Researcher: The target is an antibiotic biosynthesis monooxygenase from Actinomycetes, and the binder is a helical, 91-residue minibinder. Where do they meet?

Target: MSTRRLIDFEVTSDEGAERVNEALVGVFEALAGQRPDGVRLAYWRVTGGRRFHALIELVDEGPNPLMDIPASRALPGLIGSCVDGGYPRPVTVELVGSYGFDV

Starting binder: HELSPGEREEEIRRAKRQIRGFIEDKLDDIKALLDRLARAARSRAQREDVRRFRRRRRALRRRFERARTLMELYDVFFELSALEAIAKKRQ

Modelled complex:
């Protein structure tokens, strides 16, 4: 059974938003290259903005494959340094439905 | 390749040992960093920052001690990484 969590945060500066965006590009490049099992990850950035939203789906009780990717492992520290109040608290969610996300 | 139940349990145990090691290292690094900040603090605001960071580190250490699942352990590591990054900005 997979666990799904949402992460939402707003960085405090435009410079911070660009740093997080660049780090995310690096994370997704690594994921595309390594194609690990057991994780589904998506990030959204409000267009031209400082607010980000993420969905993380992981296999329950399994190792988190993101820990084996240096860029992914470093991302929480970067995000925490760019957000008031530190690293955003994830919220566990249930999938009610989806359509068309395989783009 | 699909793992047997026994192989899966072993994989989880290995991952827990690994992440616990990462957490212990991070706690040590943060302690050293906060000790340096305390020695360098010259204002009330700087001393209050160090006290706030130390309280946060202690709270995260307690969560680490109570954590049972990989997810709980990963969450502790992420929050410690953020604390370290925030504290480094004060250096």
């Amino acid at each position: 059974m997979s666990t799904r969590r949402l992460i939402d945060f707003e960085v405090t500066s435009d410079e911070g938003a660009e740093r997080v965006n660049e780090a995310l590009v690096g994370v997704f490049e690594a994921l595309a290259g390594q194609r690990p099992d057991g994780v589904r990850l998506a990030y959204w950035r409000v267009t031209g903005g400082r607010r980000f939203h993420a969905l993380i789906e992981l296999v329950d009780e399994g190792p988190n494959p993101l820990m084996d990717i240096p860029a992914s492992r470093a991302l929480p520290g970067l995000i925490g340094s760019c957000v008031d109040g530190g690293y955003p608290r994830p919220v566990t969610v249930e999938l009610v439905g989806s359509y068309g996300f395989d783009v | 390749h699909e793992l047997s139940p026994g192989e899966r349990e072993e994989e989880i145990r290995r991952a827990k040992r690994q992440i616990r090691g990462f957490i212990e290292d991070k706690l040590d690094d943060i302690k050293a960093l906060l000790d340096r900040l305390a020695r360098a603090a010259r204002s009330r605001a700087q001393r209050e920052d160090v006290r706030r960071f130390r309280r946060r580190r202690r709270a995260l250490r307690r969560r680490f001690e109570r954590a049972r699942t990989l997810m709980e352990l990963y969450d502790v590591f992420f929050e410690l990484s953020a604390l370290e990054a925030i504290a480094k900005k004060r250096q």

Modeller: Along the target's Asp60–Asn64 loop, its helical surface from Met67 to Ser81, and nearby Thr3, Arg5 and Tyr87. These structures and binding effects, however believable, are computed rather than measured.

Researcher: What does the binder mutant R8I+A15E+I86L do?

Modeller: Arg8 grazes the target's loop, Ala15 meets its Pro63, and Ile86 its Gly80. The mutant ranks far worse. No reliable complex emerges to show why.

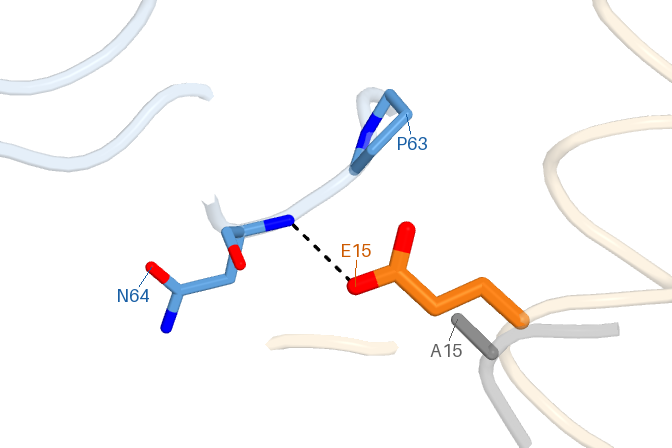
A15E near target Pro63 and Asn64, with the old side chain gray, the new orange and target residues blue. In every panel, a dashed line is a polar contact in that particular model; some don't hold up in repeat predictions, and the text doesn't count them.

Researcher: And E11Q+A15I+Y74S?

Modeller: All three original residues touch target Pro63; Tyr74 also contacts target Met67 and hydrogen-bonds to the Asn64 backbone. This is predicted to weaken binding greatly. Placement becomes uncertain, plausibly because serine cannot fill the ring's space.

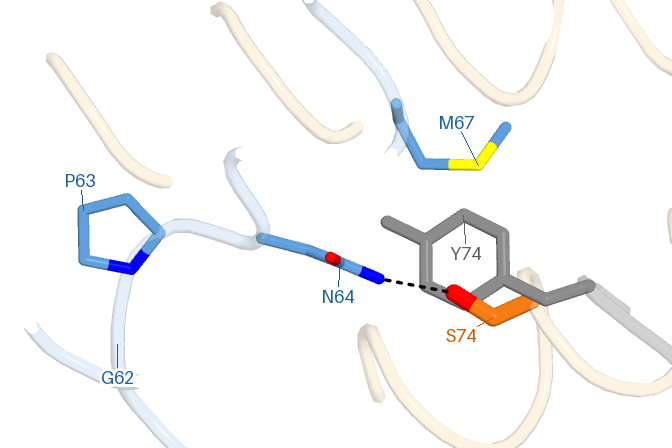
Y74S near target Pro63, Asn64 and Met67.

Researcher: What about R8K+I12L+A82P?

Modeller: Arg8 skims the target's loop, Ile12 rests on its Glu61, and Ala82 on its Tyr87. This underperforms badly in silico, without a dependable pose. Proline may disrupt the binder's third helix.

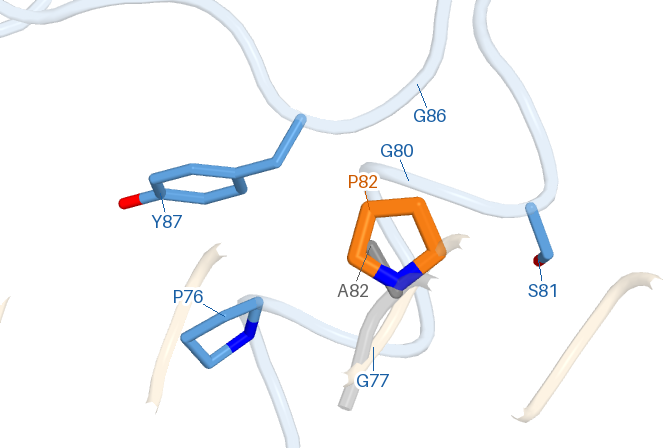
A82P, overlaid on the earlier pose, near target Gly80 and Tyr87.

Researcher: E11T+F77Y+E79A?

Modeller: Glu11 touches the target's Pro63, Phe77 its Met67 and Arg73, and Glu79 brushes its Tyr87. The mutant ranks worse. Thr11 retains its contact, but Tyr77 loses Arg73 and Ala79 has no stable partner, so reduced packing may contribute.

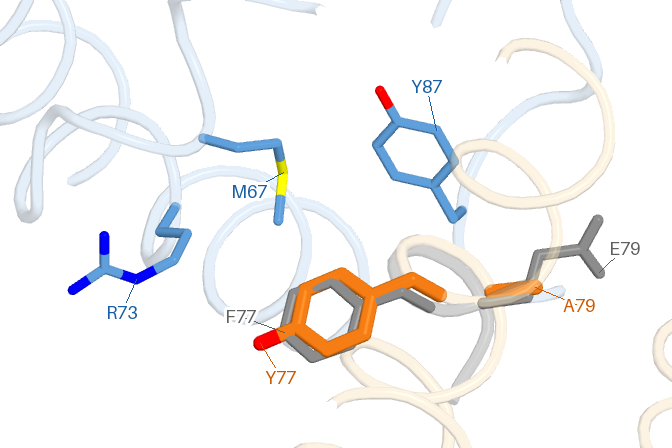
F77Y+E79A near target Met67, Arg73 and Tyr87.

Researcher: How does R8M+F22N+Y74R fare?

Modeller: Arg8 and Tyr74 adjoin the target's loop, while Phe22 and Tyr74 cover its Met67. The edits are expected to reduce affinity sharply. No trustworthy pose remains, perhaps because Met67 loses two aromatic neighbours.

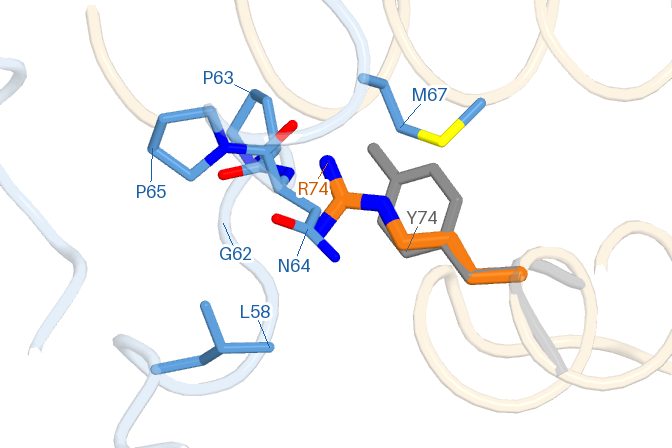
Y74R, overlaid on the earlier pose, near target Pro63, Asn64 and Met67.

Researcher: And R56H+F77W+A85G?

Modeller: Arg56, in the second helix, has no lasting target contact; Phe77 meets target Met67 and Arg73, and Ala85 target Gly77. This ranks better and becomes the working design. Trp77 and binder Ser81 gain target Pro76, while Lys89 trades a hydrogen bond for a salt bridge to target Asp84. The larger ring may help, though its effect isn't isolated.

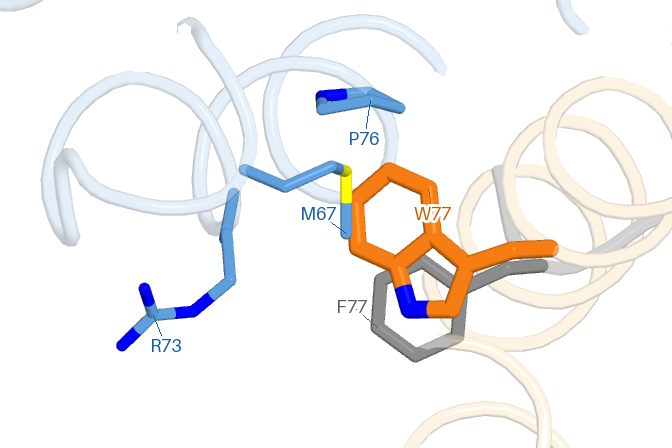
F77W near target Met67, Arg73 and Pro76.

Researcher: What about A59E+F78N?

Modeller: Ala59 lacks a stable target partner; Phe78 lies against target Pro76, Tyr87 and Pro90. This outperforms the working design in silico and replaces it. Asn78 keeps Pro76 and Tyr87, Glu79 gains Tyr87, and Lys89 returns from Asp84 to the target's Ser81 backbone. A smaller residue at 78 may let the helix settle better.

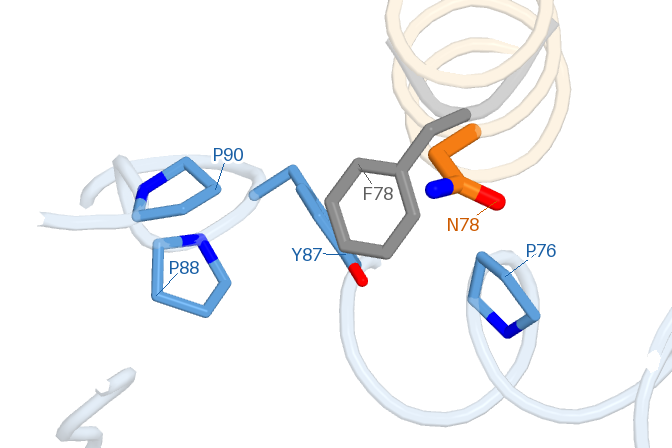
F78N near target Pro76, Tyr87 and Pro90.

Researcher: L70Y+M71D+D75Q?

Modeller: Leu70 touches target Gly62, while Met71 packs against target Arg5 and Asp75 forms a salt bridge with it. Binding is predicted to weaken greatly. All three positions disengage and the binder shifts, suggesting this patch holds the third helix in place.

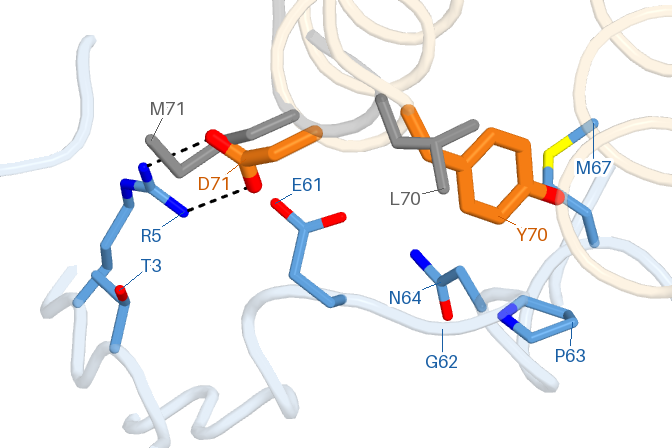
L70Y+M71D near target Thr3, Arg5, Glu61 and Gly62.

Researcher: What happens with I12F+F22D+D75N?

Modeller: The original residues meet target Glu61, Met67 and Arg5, respectively. The mutant ranks far worse, although Phe12 adds target Gly62, Asp22 pairs with target Arg73 and Asn75 hydrogen-bonds to Arg5. These gains probably cannot replace the hydrophobic cover lost from Met67 and the other disrupted contacts.

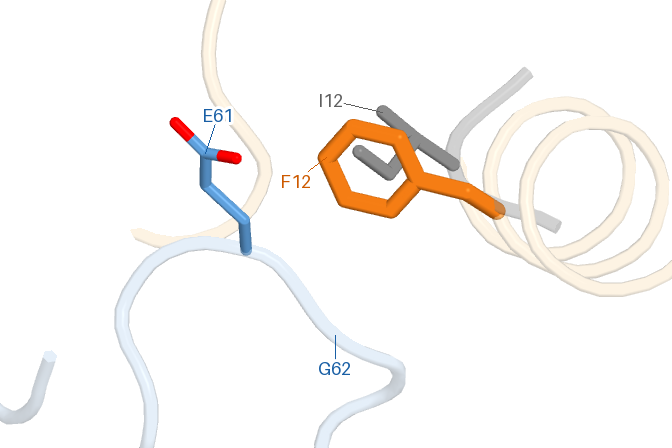
I12F near target Glu61 and Gly62.

Researcher: And E11Q+A15H+Y74K?

Modeller: Glu11 and Ala15 touch the target's Pro63, Tyr74 its Asn64 and Met67. This underperforms heavily in silico. His15 retains Pro63, Gln11 scarcely reaches it, and Lys74 contacts target Leu58, Leu66 and Met67 without the Asn64 bond. Placing a charge among hydrophobic residues is probably costly.

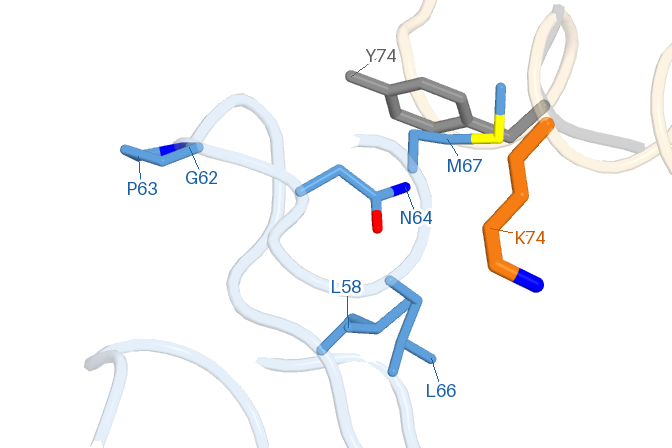
Y74K near target Leu58, Asn64, Leu66 and Met67.

Researcher: How about A15F+W77E?

Modeller: Ala15 meets target Pro63; Trp77 spans target Met67, Arg73 and Pro76. The pair is expected to reduce affinity substantially. Phe15 still touches Pro63, but Glu77 only grazes Met67, which Phe22 also loses. A carboxylate seems ill suited to this largely nonpolar patch.

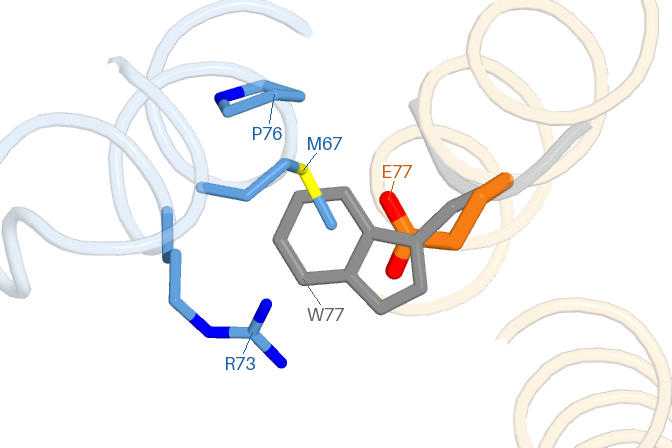
W77E near target Met67, Arg73 and Pro76.

Researcher: A15F+S81I?

Modeller: Binder Ala15 and Ser81 sit against target Pro63 and Pro76, respectively. This ranks far worse, with no reliable placement. Larger side chains may hold the helices away from these prolines.

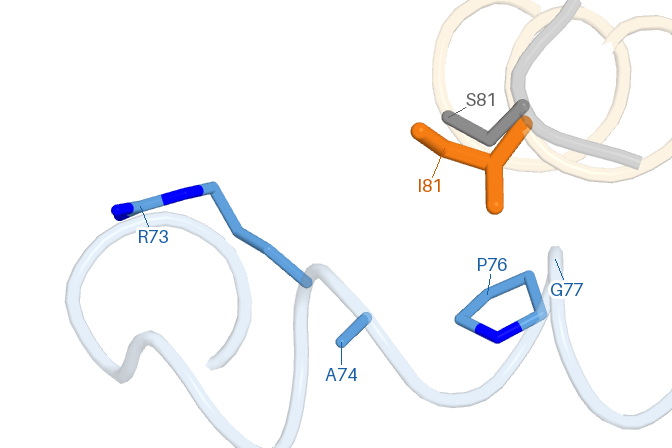
S81I near target Arg73, Pro76 and Gly77.

Researcher: What does T69I+I86N+K89T do?

Modeller: Thr69, in a binder loop, touches the target's Glu61, Ile86 its Gly80, and Lys89 its Ser81. The edits are predicted to strengthen binding and join the working design. Ile69 and Thr89 keep those partners, Asn86 makes only glancing contact, and Trp77 loses target Arg73 and Pro76. The contacts don't explain the gain.

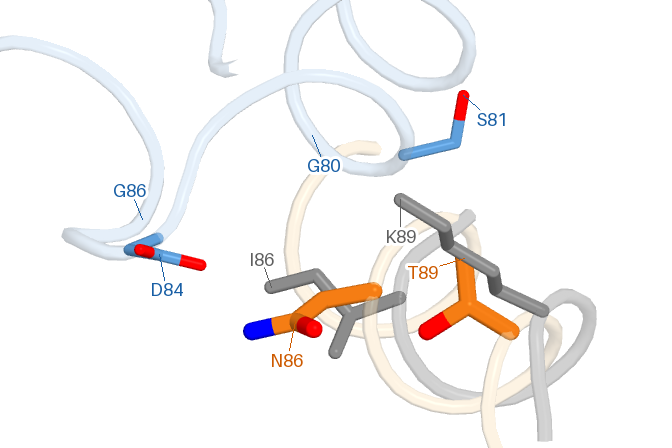
I86N+K89T near target Gly80, Ser81 and Asp84.

Researcher: And the reversions H56R+N78F+G85A?

Modeller: His56 has no regular target partner, Asn78 meets target Pro76 and Tyr87, and Gly85 skims target Gly77, Gly80 and Ser81. Reverting ranks far worse. Ala85 packs more closely, but Phe78 loses Tyr87, and binder Ser81 and Thr89 lose their packing. Added bulk may unseat this stretch.

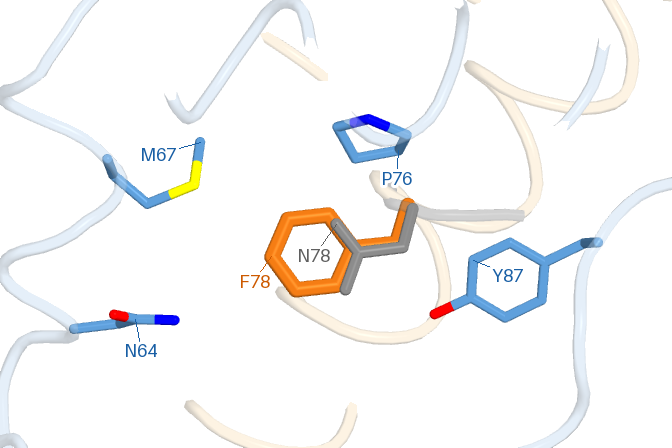
N78F near target Pro76 and Tyr87.

Researcher: What about L70Q+M71S+D75F?

Modeller: Leu70 meets the target's Gly62, Met71 its Thr3 and Arg5, and Asp75 pairs with Arg5. The ranking is essentially unchanged, so the working design stays. Gln70 and Ser71 form backbone hydrogen bonds with target Asp60, Ser71 bonds to Arg5, and Phe75 contacts target Arg5, Ile56, Tyr87 and Pro90. These apparently offset losing the salt bridge and Tyr74's hydrogen bond.

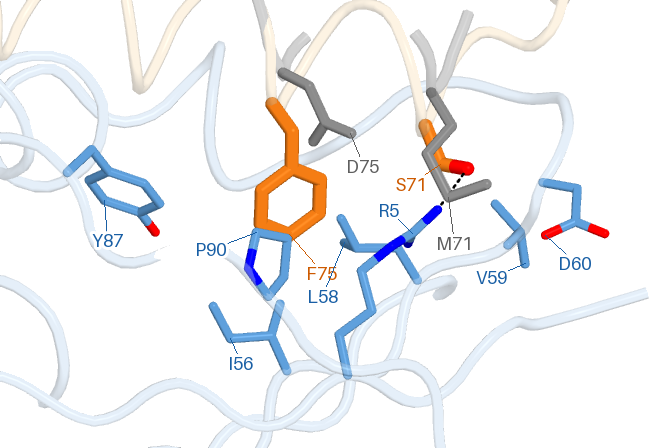
D75F+M71S near target Arg5, Ile56, Asp60 and Tyr87.

Researcher: A15E+I69N?

Modeller: Ala15 rests on the target's Pro63, and Ile69 on its Glu61. This underperforms in silico. Glu15 keeps its contact, while Asn69 hardly reaches Glu61. Looser packing or extra negative charge near the acidic loop could be responsible.

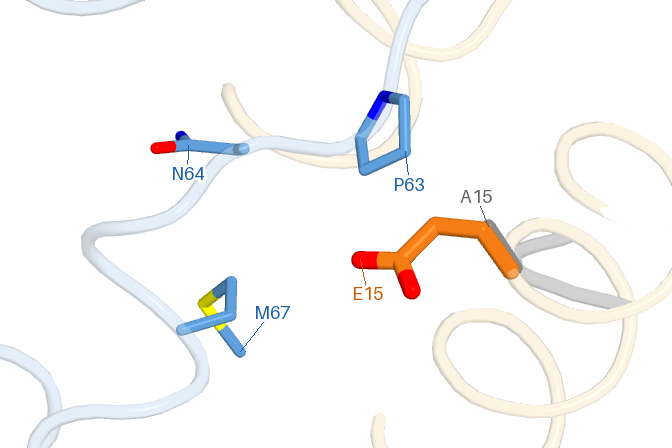
A15E near target Pro63, Asn64 and Met67.

Researcher: How does Y74W+G85T fare?

Modeller: Tyr74 engages target Pro63, Asn64 and Met67; Gly85 brushes the helix around target Gly80. Binding is predicted to weaken greatly. Trp74 leaves Pro63 and Asn64, contacting target Leu58, Leu66, Met67 and Pro76, while Thr85 takes over target Ser81 from Thr89. Either replacement may be too bulky for the original fit.

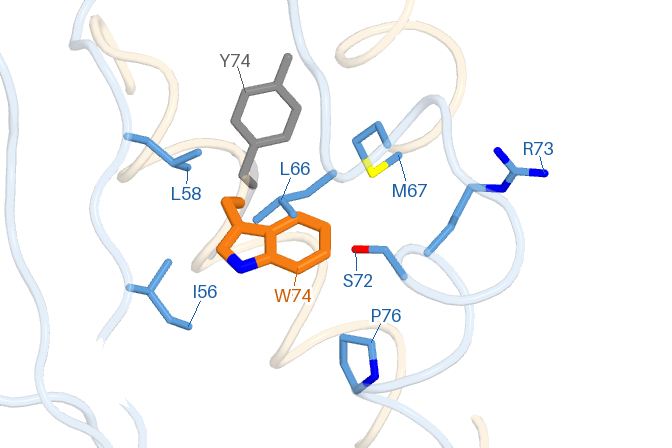
Y74W near target Leu58, Leu66, Met67 and Pro76.

Researcher: And I69T+M71D+Q91E?

Modeller: Ile69 touches the target's Glu61, Met71 its Thr3 and Arg5, and terminal Gln91 nothing consistently. The mutant ranks worse. Thr69 gains a hydrogen bond to Glu61, but Asp71 lies near that same carboxylate, suggesting repulsion.

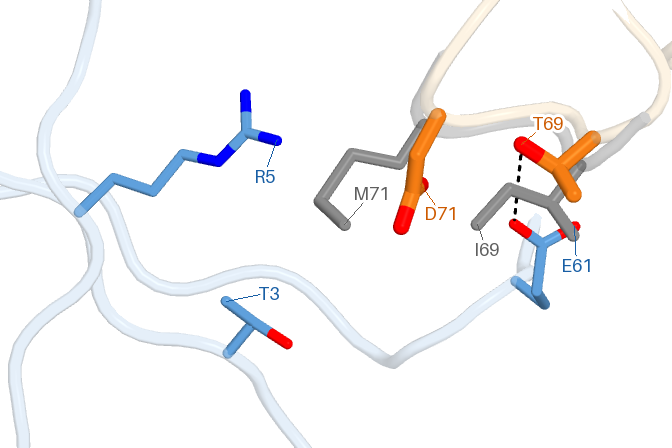
M71D+I69T near target Thr3, Arg5 and Glu61.

Researcher: What about D75V+W77F?

Modeller: Asp75 pairs with target Arg5, and Trp77 covers target Met67. This is expected to reduce affinity. Phe77 retains Met67, but Val75 finds no stable partner, so the uncompensated loss of the salt bridge is a likely cause.

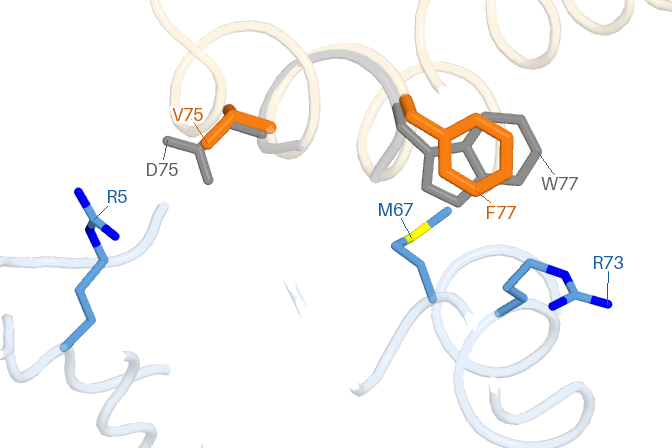
W77F+D75V near target Arg5, Met67 and Arg73.

Researcher: Which design is best overall?

Modeller: The one carrying R56H+A59E+T69I+F77W+F78N+A85G+I86N+K89T. It ranks far better than the start, with a confidently predicted interface.

Final binder: HELSPGEREEEIRRAKRQIRGFIEDKLDDIKALLDRLARAARSRAQREDVRRFRRHRRELRRRFERARILMELYDVWNELSALEGNAKTRQ

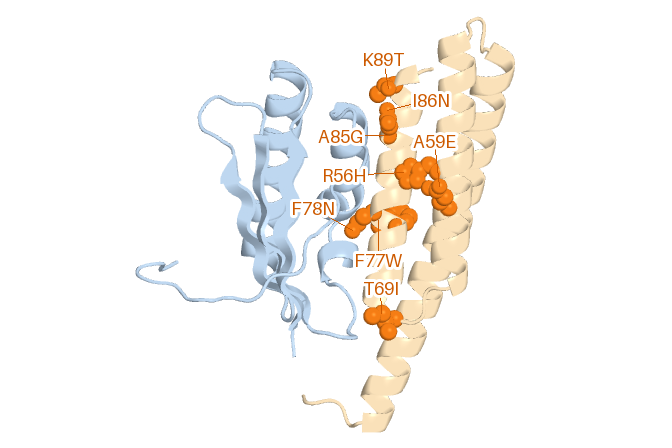
The final complex, with the target pale blue, the binder pale orange and side chains changed from the start as orange spheres.

Researcher: What does this target want from a binder?

Modeller: The predictions favor aromatic cover for target Met67, supplied by binder Phe22, Tyr74 and Trp77, with Tyr74 also reaching the loop. They favor small binder residues at close approaches: Ala15 against target Pro63, Asn78 and Ser81 against target Pro76, and Gly85 beside the target's helix. Target Arg5 is best kept engaged, through binder Met71 and Asp75 or, about equally, Ser71 and Phe75 alongside Gln70.

The predictions disfavor replacing binder Tyr74, putting charges on the aromatic positions, enlarging positions 15, 81 or 85, adding acids near the target's acidic loop, and placing proline within the third helix. Because every mutant combines edits, each single-position preference remains an inference.